# Editing a nanobody against ribonuclease VapC

The target was ribonuclease VapC from candidate division MSBL1.

Target sequence: MVLVDTTFIIDVMKRVPEAIDKAEELERSSEETRIPTPVIFELCEGIERSDHPIEKWEKVMRVLASFLEAPLNSKHAREAGRKSGRLIREGKALDPINVLIGGMATAEGEFLVTRDGDFERIPGVKVEGY

Starting nanobody, numbered sequentially along its chain: QVQLVESGGGVVQAGGSLRLSCAASGSTGNIIDAAWYRQAPGNVRRLVAAINYPNGATNYEDSVRGRFTISRDNAENTVSLQMNSLKPEDTAIYYCNVLPPSSRRGGLGASWGQGTQVTVSS

Computed backbone of the complex, before any changes:
């Protein structure tokens, strides 16, 4: 099983070739994929901010319906909060949503499929790039 | 599982036309979108045209806009690319790709065809 982040979902929807190849690889390997609920937040926020949000919502809703969800819980929030606080003290603050996603991945021992290099800066996150 | 069969490639003179077809079979319900890509010799595979299944919206690479038309036929589960005013730089292997829900639950099950060669001679 793997978690996917916002960059992967957007790249697939935009038909970035490397993302399409990764999606095919996951289908062939029978990897169960889950979308973290903070990723759902970012997708919904991004669509609502876009130039044509009504036109994009139907596609995004179809994409979201295709995934099993990984809900953010208290265990994930505590892990992410500790990582975020440490990064801030060290002058290495990252986007809080990315730290939540990374905290979920580390708390569950799961790989994260992403193009975002910032996840490599979060201690313990296992990244599966594309 | 979605299986794809591409057809319609061939050799054509500059200024000519070809129509590519991609027949999809298997679990074709709830397709999110479909696209045609091309790969010229020595280059990476690049998006040519895409069609959004929910609302029929299309998108084209700048170099083909106005010359190529992507369309779909839901009754026959086909995606087509009408290519007009062909140029030598359009020479490539053309690949169909569809994006259905994953057959294994949880994700998107991208699927590629085998490709069809288009060669445009001067």
């Amino acid at each position: 099983m793997v978690l996917v982040d916002t960059t992967f979902i957007i790249d697939v929807m935009k038909r970035v070739p490397e993302a399409i190849d990764k999606a095919e690889e996951l289908e062939r390997s029978s990897e169960e994929t889950r979308i973290p609920t903070p990723v759902i937040f970012e997708l919904c926020e991004g669509i609502e901010r876009s130039d044509h949000p009504i036109e994009k919502w139907e596609k995004v809703m179809r994409v979201l319906a295709s995934f099993l969800e990984a809900p953010l819980n208290s265990k994930h929030a505590r892990e992410a909060g500790r990582k975020s606080g440490r990064l801030i003290r060290e002058g290495k603050a990252l986007d809080p949503i990315n730290v939540l996603i990374g905290g979920m991945a580390t708390a569950e021992g799961e790989f994260l499929v992403t193009r975002d290099g910032d996840f490599e800066r979060i201690p313990g996150v296992k990244v599966e790039g594309y | 599982q979605v299986q794809l069969v591409e057809s319609g490639g061939g050799v054509v003179q500059a200024g000519g036309s070809l129509r590519l077809s991609c027949a999809a079979s298997g679990s074709t319900g709830n397709i999110i979108d479909a696209a045609w890509y091309r790969q010229a010799p020595g280059n990476v595979r690049r998006l040519v045209a895409a069609i959004n299944y929910p609302n029929g919206a299309t998108n084209y690479e700048d170099s083909v806009r106005g010359r190529f038309t992507i369309s779909r036929d839901n009754a026959e589960n086909t995606v087509s690319l009408q290519m007009n005013s062909l140029k030598p730089e359009d020479t490539a292997i053309y690949y169909c790709n569809v994006l259905p829900p994953s057959s294994r639950r949880g994700g998107l099950g991208a699927s590629w065809g085998q490709g069809t060669q288009v060669t445009v001679s001067s």

All structures and changes in binding described here were predicted, and none was measured.

## 1. P54G

With P54G in CDR2, the design outperformed the starting nanobody in silico by a wide margin. The proline had rested against the target's helical residues E58 and R62, which glycine hardly reached. However, binder N52 gained hydrogen bonds to both, and the backbone of binder I32 bonded to R62. Removing the rigid ring probably let neighboring polar groups settle against this charged helix. This became the working design.

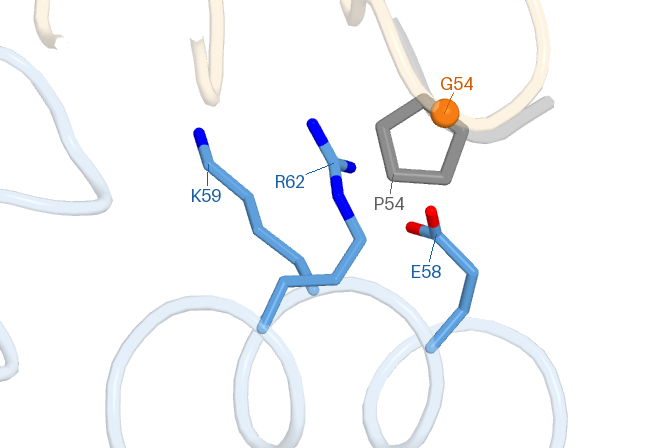
P54G beside target E58, K59 and R62, with the old side chain in gray, the new residue in orange and target residues in blue. Dashes in these pictures mark polar contacts in a single prediction; the discussion ignores those that don't recur across predictions.

## 2. I32Y

I32Y in CDR1 was computed to be strongly unfavorable. The isoleucine had packed against target K59, R62 and V63, with its backbone hydrogen-bonded to R62. No reliable binding pose emerged for the variant, although tyrosine may simply have been too large for this spot.

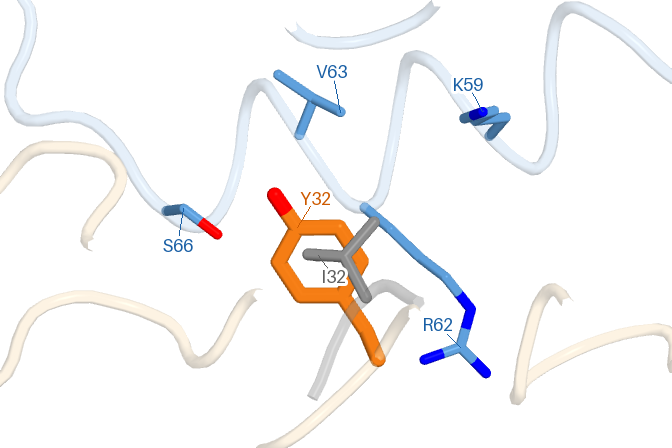
I32Y with target K59, R62, V63 and S66.

## 3. I32T

I32T was expected to hurt binding severely, and the complex could not be modelled with confidence. Threonine branches like isoleucine but is smaller and polar, so excess bulk could not explain both results at this position. Target V63 and the hydrocarbon stems of K59 and R62 seemed to prefer a well-fitted aliphatic partner.

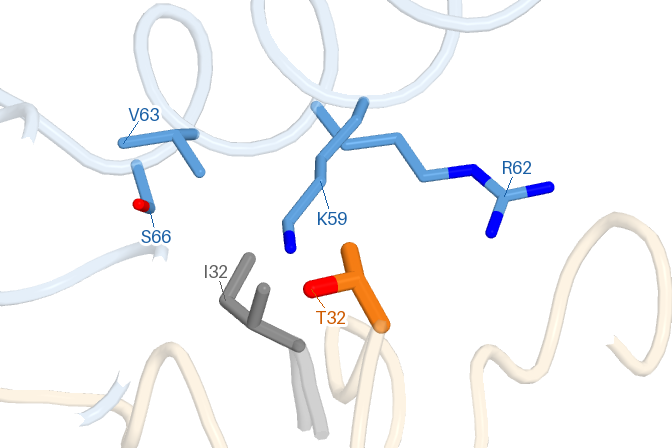
I32T beside target K59, R62, V63 and S66.

## 4. S103Y

The CDR3 edit S103Y greatly underperformed the working design in silico. The serine had hydrogen-bonded to target E27 through both side chain and backbone, whereas the variant had no dependable pose. Tyrosine also carries a hydroxyl, but at the end of a ring that the loop may have been unable to accommodate.

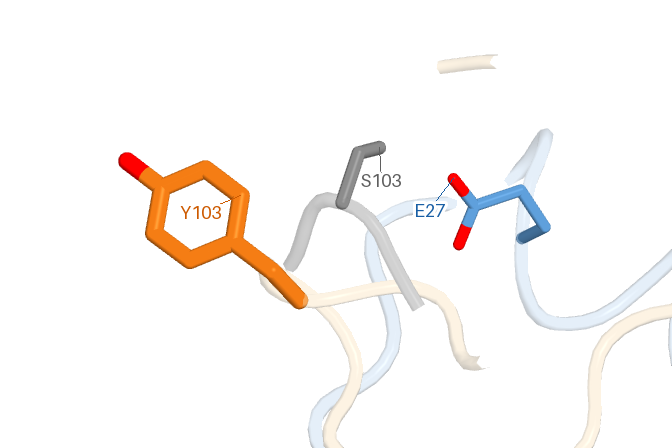
S103Y near target E27, with the variant laid onto the earlier design's pose.

## 5. D33I

For D33I in CDR1, the computed effect was highly unfavorable. The aspartate had formed salt bridges with target R15 and K59, along with a backbone hydrogen bond to R15. The variant's placement was uncertain, but a hydrocarbon side chain would presumably leave those positive charges without their partner.

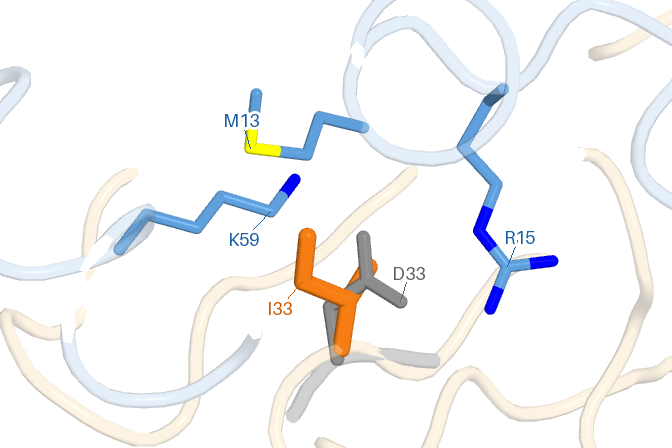
D33I overlaid on the earlier pose, with target M13, R15 and K59.

## 6. L108S

L108S in CDR3 was expected to hurt considerably. Leucine had lain against target S66 and F67, where a helix gives way to a loop, and the serine variant yielded no trustworthy pose. A small polar side chain was probably a poor substitute for hydrophobic cover beside the aromatic ring.

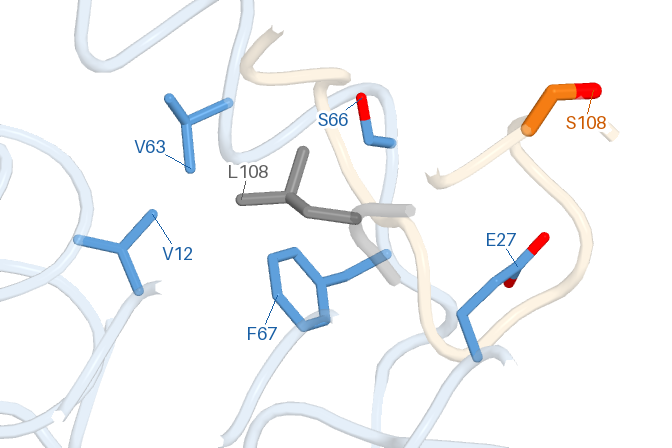
L108S superimposed on the earlier pose, with target V12, E27, V63, S66 and F67.

## 7. I32E

The design carrying I32E underperformed badly in silico, and its position on the target was unresolved. Glutamate might seem a natural partner for target K59 and R62, but isoleucine had engaged them, and V63, through packing. Taken with tyrosine and threonine, this suggested that nonpolar fit mattered more here than opposite charge.

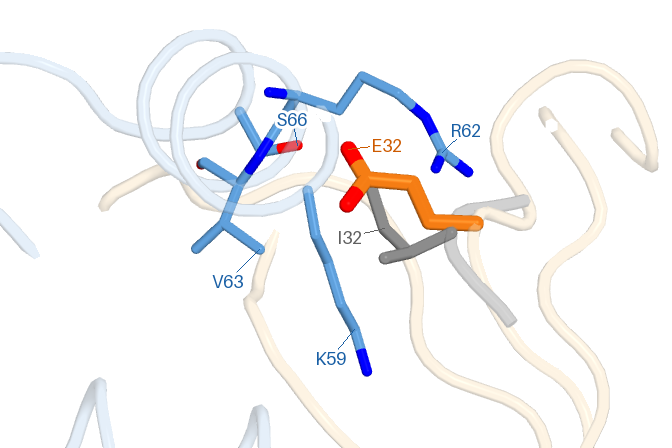
I32E laid onto the earlier pose, beside target K59, R62, V63 and S66.

## 8. G29S

G29S in CDR1 was computed to be essentially neutral. Neither glycine nor serine made lasting contact with the target, consistent with a position outside the interface. The edit was not carried forward.

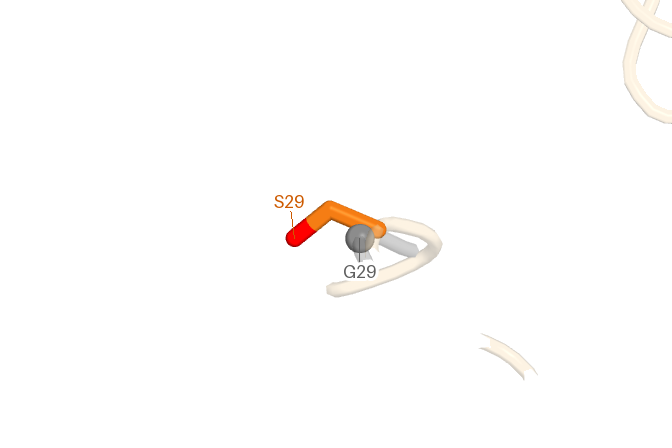
G29S, with no target residue close enough to be drawn.

## 9. G107N

G107N in CDR3 came out as strongly unfavorable in the computation. Glycine had made a main-chain hydrogen bond with the backbone of target S66. Asparagine instead lay against target E27 and bonded to its backbone. Binder R105 gained contact with target L68, but binder S102 and the S103 backbone lost their bonds to E27, and binder R104 stopped packing against target S30. A side chain here appeared to pull the loop into a poorer arrangement.

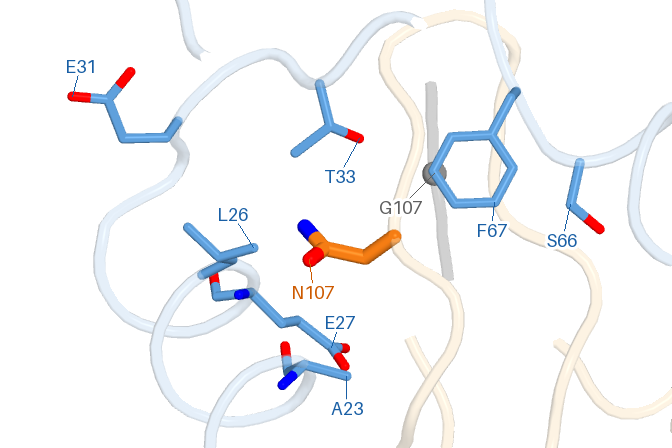
G107N among target residues including E27, T33, S66 and F67.

## 10. S103F

S103F was expected to hurt binding greatly. Serine's hydrogen bonds to target E27 gave way to a complex too uncertain to interpret. Because tyrosine had fared similarly despite its hydroxyl, aromatic bulk was the likelier common cause.

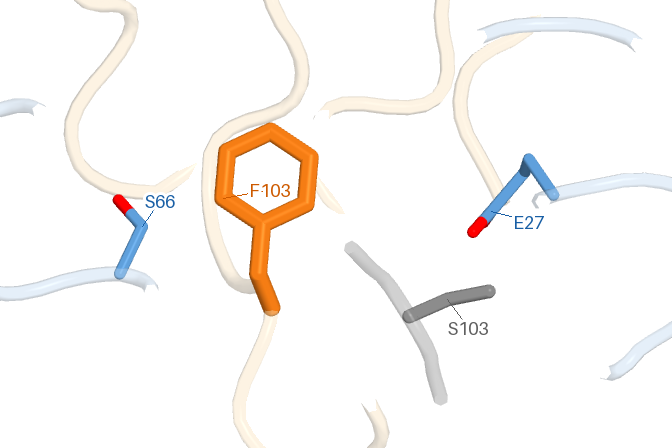
S103F overlaid on the earlier pose, with target E27 and S66.

## 11. D33N

With D33N, the design heavily underperformed in silico and had no reliable pose. Asparagine keeps roughly the shape of aspartate and can still hydrogen-bond, but it cannot form the salt bridges to target R15 and K59. This pointed to the negative charge itself as the requirement.

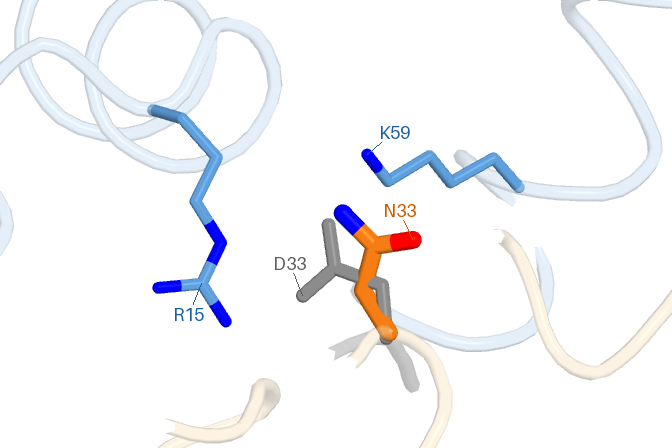
D33N laid onto the earlier pose, with target R15 and K59.

## 12. P100F

P100F in CDR3 was computed to be favorable. Proline had made no consistent contact, whereas phenylalanine lay against target E27, plausibly along its hydrocarbon stem. Binder Y37 gained a hydrogen bond to target R15, and binder P101 and R105 came to rest on target S66 and S30, respectively.

In exchange, binder I32 stopped packing against target R62, and binder S103 lost its hydrogen bonds to E27, which were evidently dispensable in this setting. The benefit could have come from the new ring, from releasing proline's constraint on the loop, or from both. The working design became P54G/P100F.

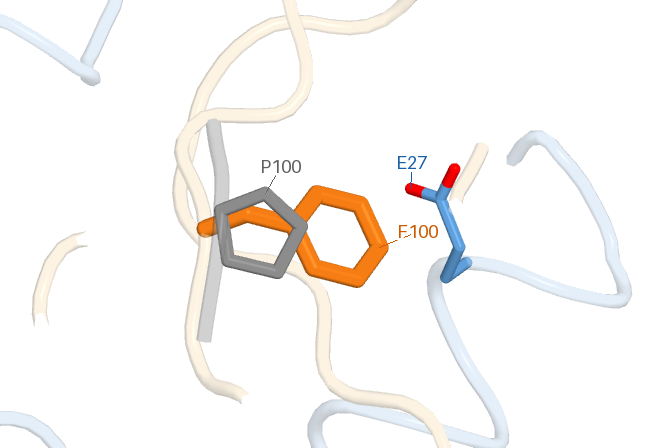
P100F beside target E27.

## 13. D33N

D33N, now made in the updated working design, was again expected to hurt severely. The aspartate no longer made its backbone hydrogen bond to target R15, but it still formed salt bridges with R15 and K59. The neutral amide once more left the pose uncertain, strengthening the case for charge.

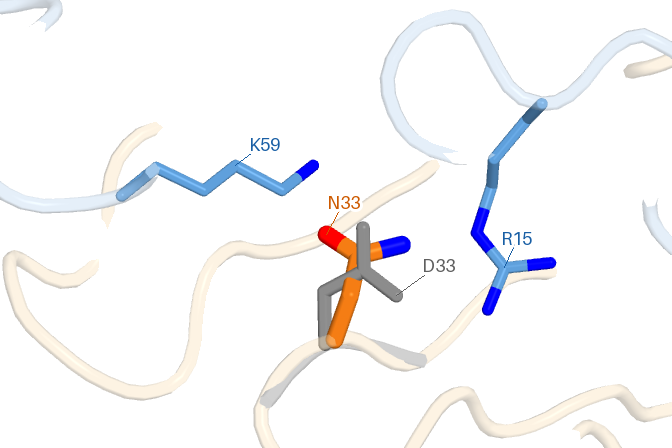
D33N superimposed on the P54G/P100F pose, with target R15 and K59.

## 14. D33Y

D33Y underperformed the working design in silico by a large margin, and no convincing complex emerged. Aliphatic, amide and aromatic replacements had now all fared poorly. What they shared was the absence of a carboxylate to pair with target R15 and K59.

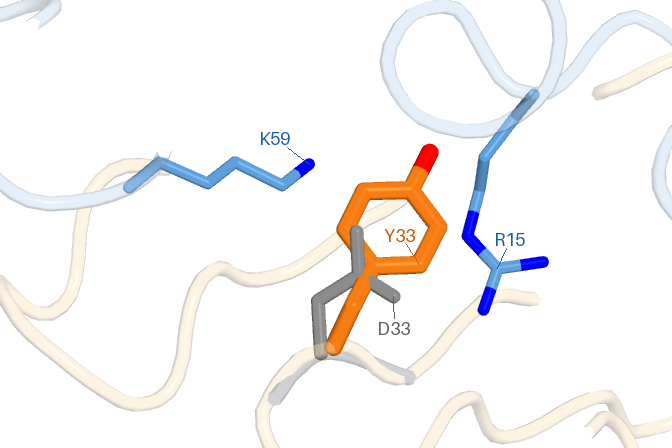
D33Y overlaid on the earlier pose, with target R15 and K59.

## 15. R105T

R105T in CDR3 was expected to help binding. Threonine kept arginine's packing against the target loop residues S30 and E31, and added backbone hydrogen bonds to the main chain of T33 and to R34. Binder G106 also paired backbone to backbone with target L68, while binder L108 lost contact with target V12.

The short, branched side chain may have favored an extended backbone suited to such pairing, and removing a positive charge near target R34 may also have contributed. The edit joined the working design.

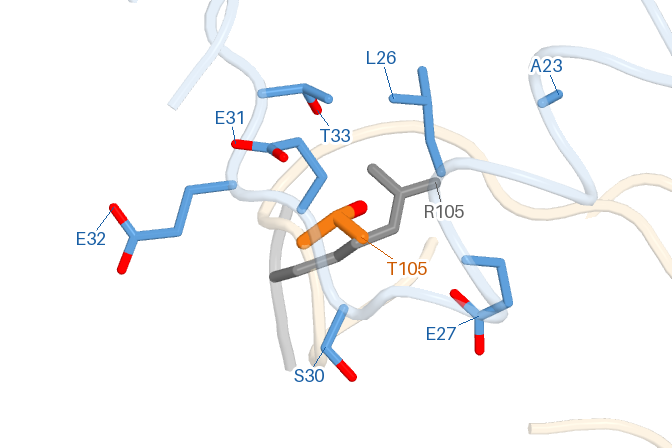
R105T among target residues including S30, E31, E32 and T33.

## 16. S102H

For S102H in CDR3, the computed change was sharply unfavorable. Serine had hydrogen-bonded to target E27, whereas histidine only leaned against it. Binder R104 lost its salt bridge to E27 and its hydrogen bond to target S30, and binder T105 came away from target E31. Renewed contact between binder L108 and target V12 did not compensate. The bulkier ring seemed to disrupt a polar network that serine had fitted.

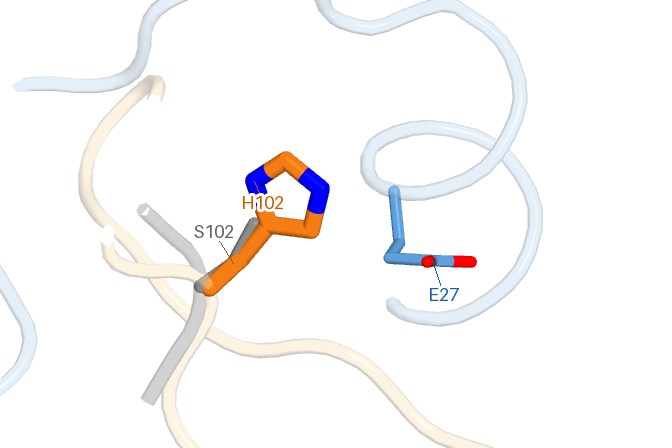
S102H beside target E27.

## 17. G107N

G107N, this time in the working design carrying F100 and T105, again greatly underperformed in silico. Glycine had only grazed target T33, S66 and F67. Asparagine packed against and hydrogen-bonded to T33, and its backbone paired with that of S66. Binder L99 gained packing with target R15 and I20, and binder L108 with target V12, while binder T105 lost its backbone bond to target R34.

These contacts, mostly gains, did not explain the outcome. Since asparagine was disfavored in both settings, the loop may have needed glycine's conformational freedom.

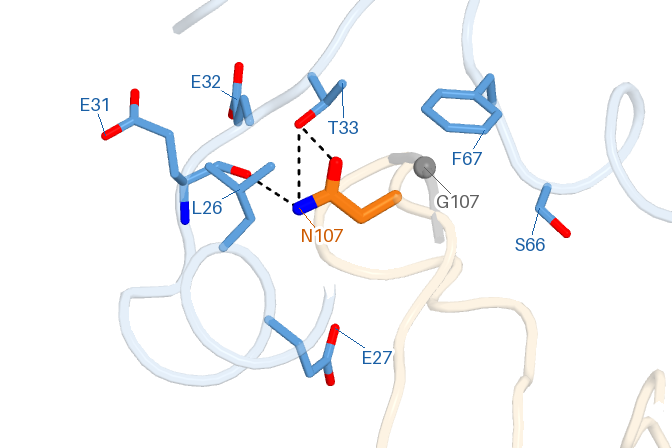
G107N among target residues including E31, T33, S66 and F67.

## The final design and what the target favored

The best design was P54G/P100F/R105T, which far outperformed the starting nanobody in silico and had a confidently predicted interface.

Final sequence: QVQLVESGGGVVQAGGSLRLSCAASGSTGNIIDAAWYRQAPGNVRRLVAAINYGNGATNYEDSVRGRFTISRDNAENTVSLQMNSLKPEDTAIYYCNVLFPSSRTGGLGASWGQGTQVTVSS

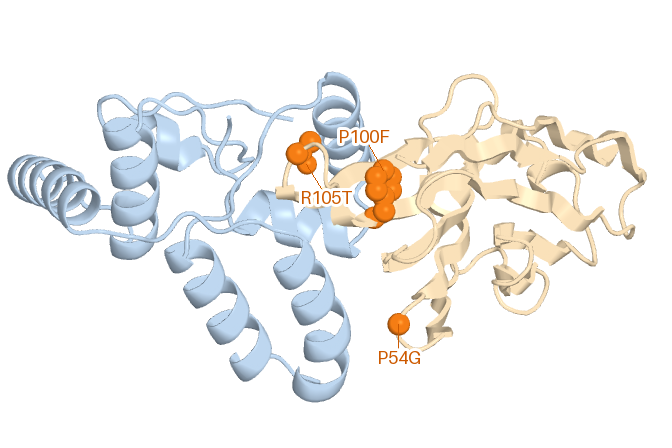
The final complex, with the target in pale blue, the binder in pale orange and the side chains that differ from the start as orange spheres.

The predictions favored a negative charge at binder position 33, paired with target R15 and K59, and every uncharged replacement tried was costly. Binder A35, Y37, L47 and N97 also surrounded R15, while binder W112 engaged target I20, D21 and E24, although none of these positions was edited.

Aliphatic side chains were preferred at binder positions 32 and 108. L108 covered target S66 and F67. The evidence for I32 came from an earlier working design, and only its backbone bond to target R62 persisted in the final one. Around target E27, the predictions favored an aromatic ring at binder position 100 but small serines at 102 and 103, with R104 supplying a salt bridge.

Elsewhere, the preferred residues seemed to work through loop shape: glycine at 54 beside the target helix bearing E58 and R62, threonine at 105 against the target loop from S30 to R34, and glycine at 107. The edits to avoid, by these predictions, were those that neutralized D33, put polar side chains at 32 or 108, placed rings at 102 or 103, or replaced G107 with asparagine.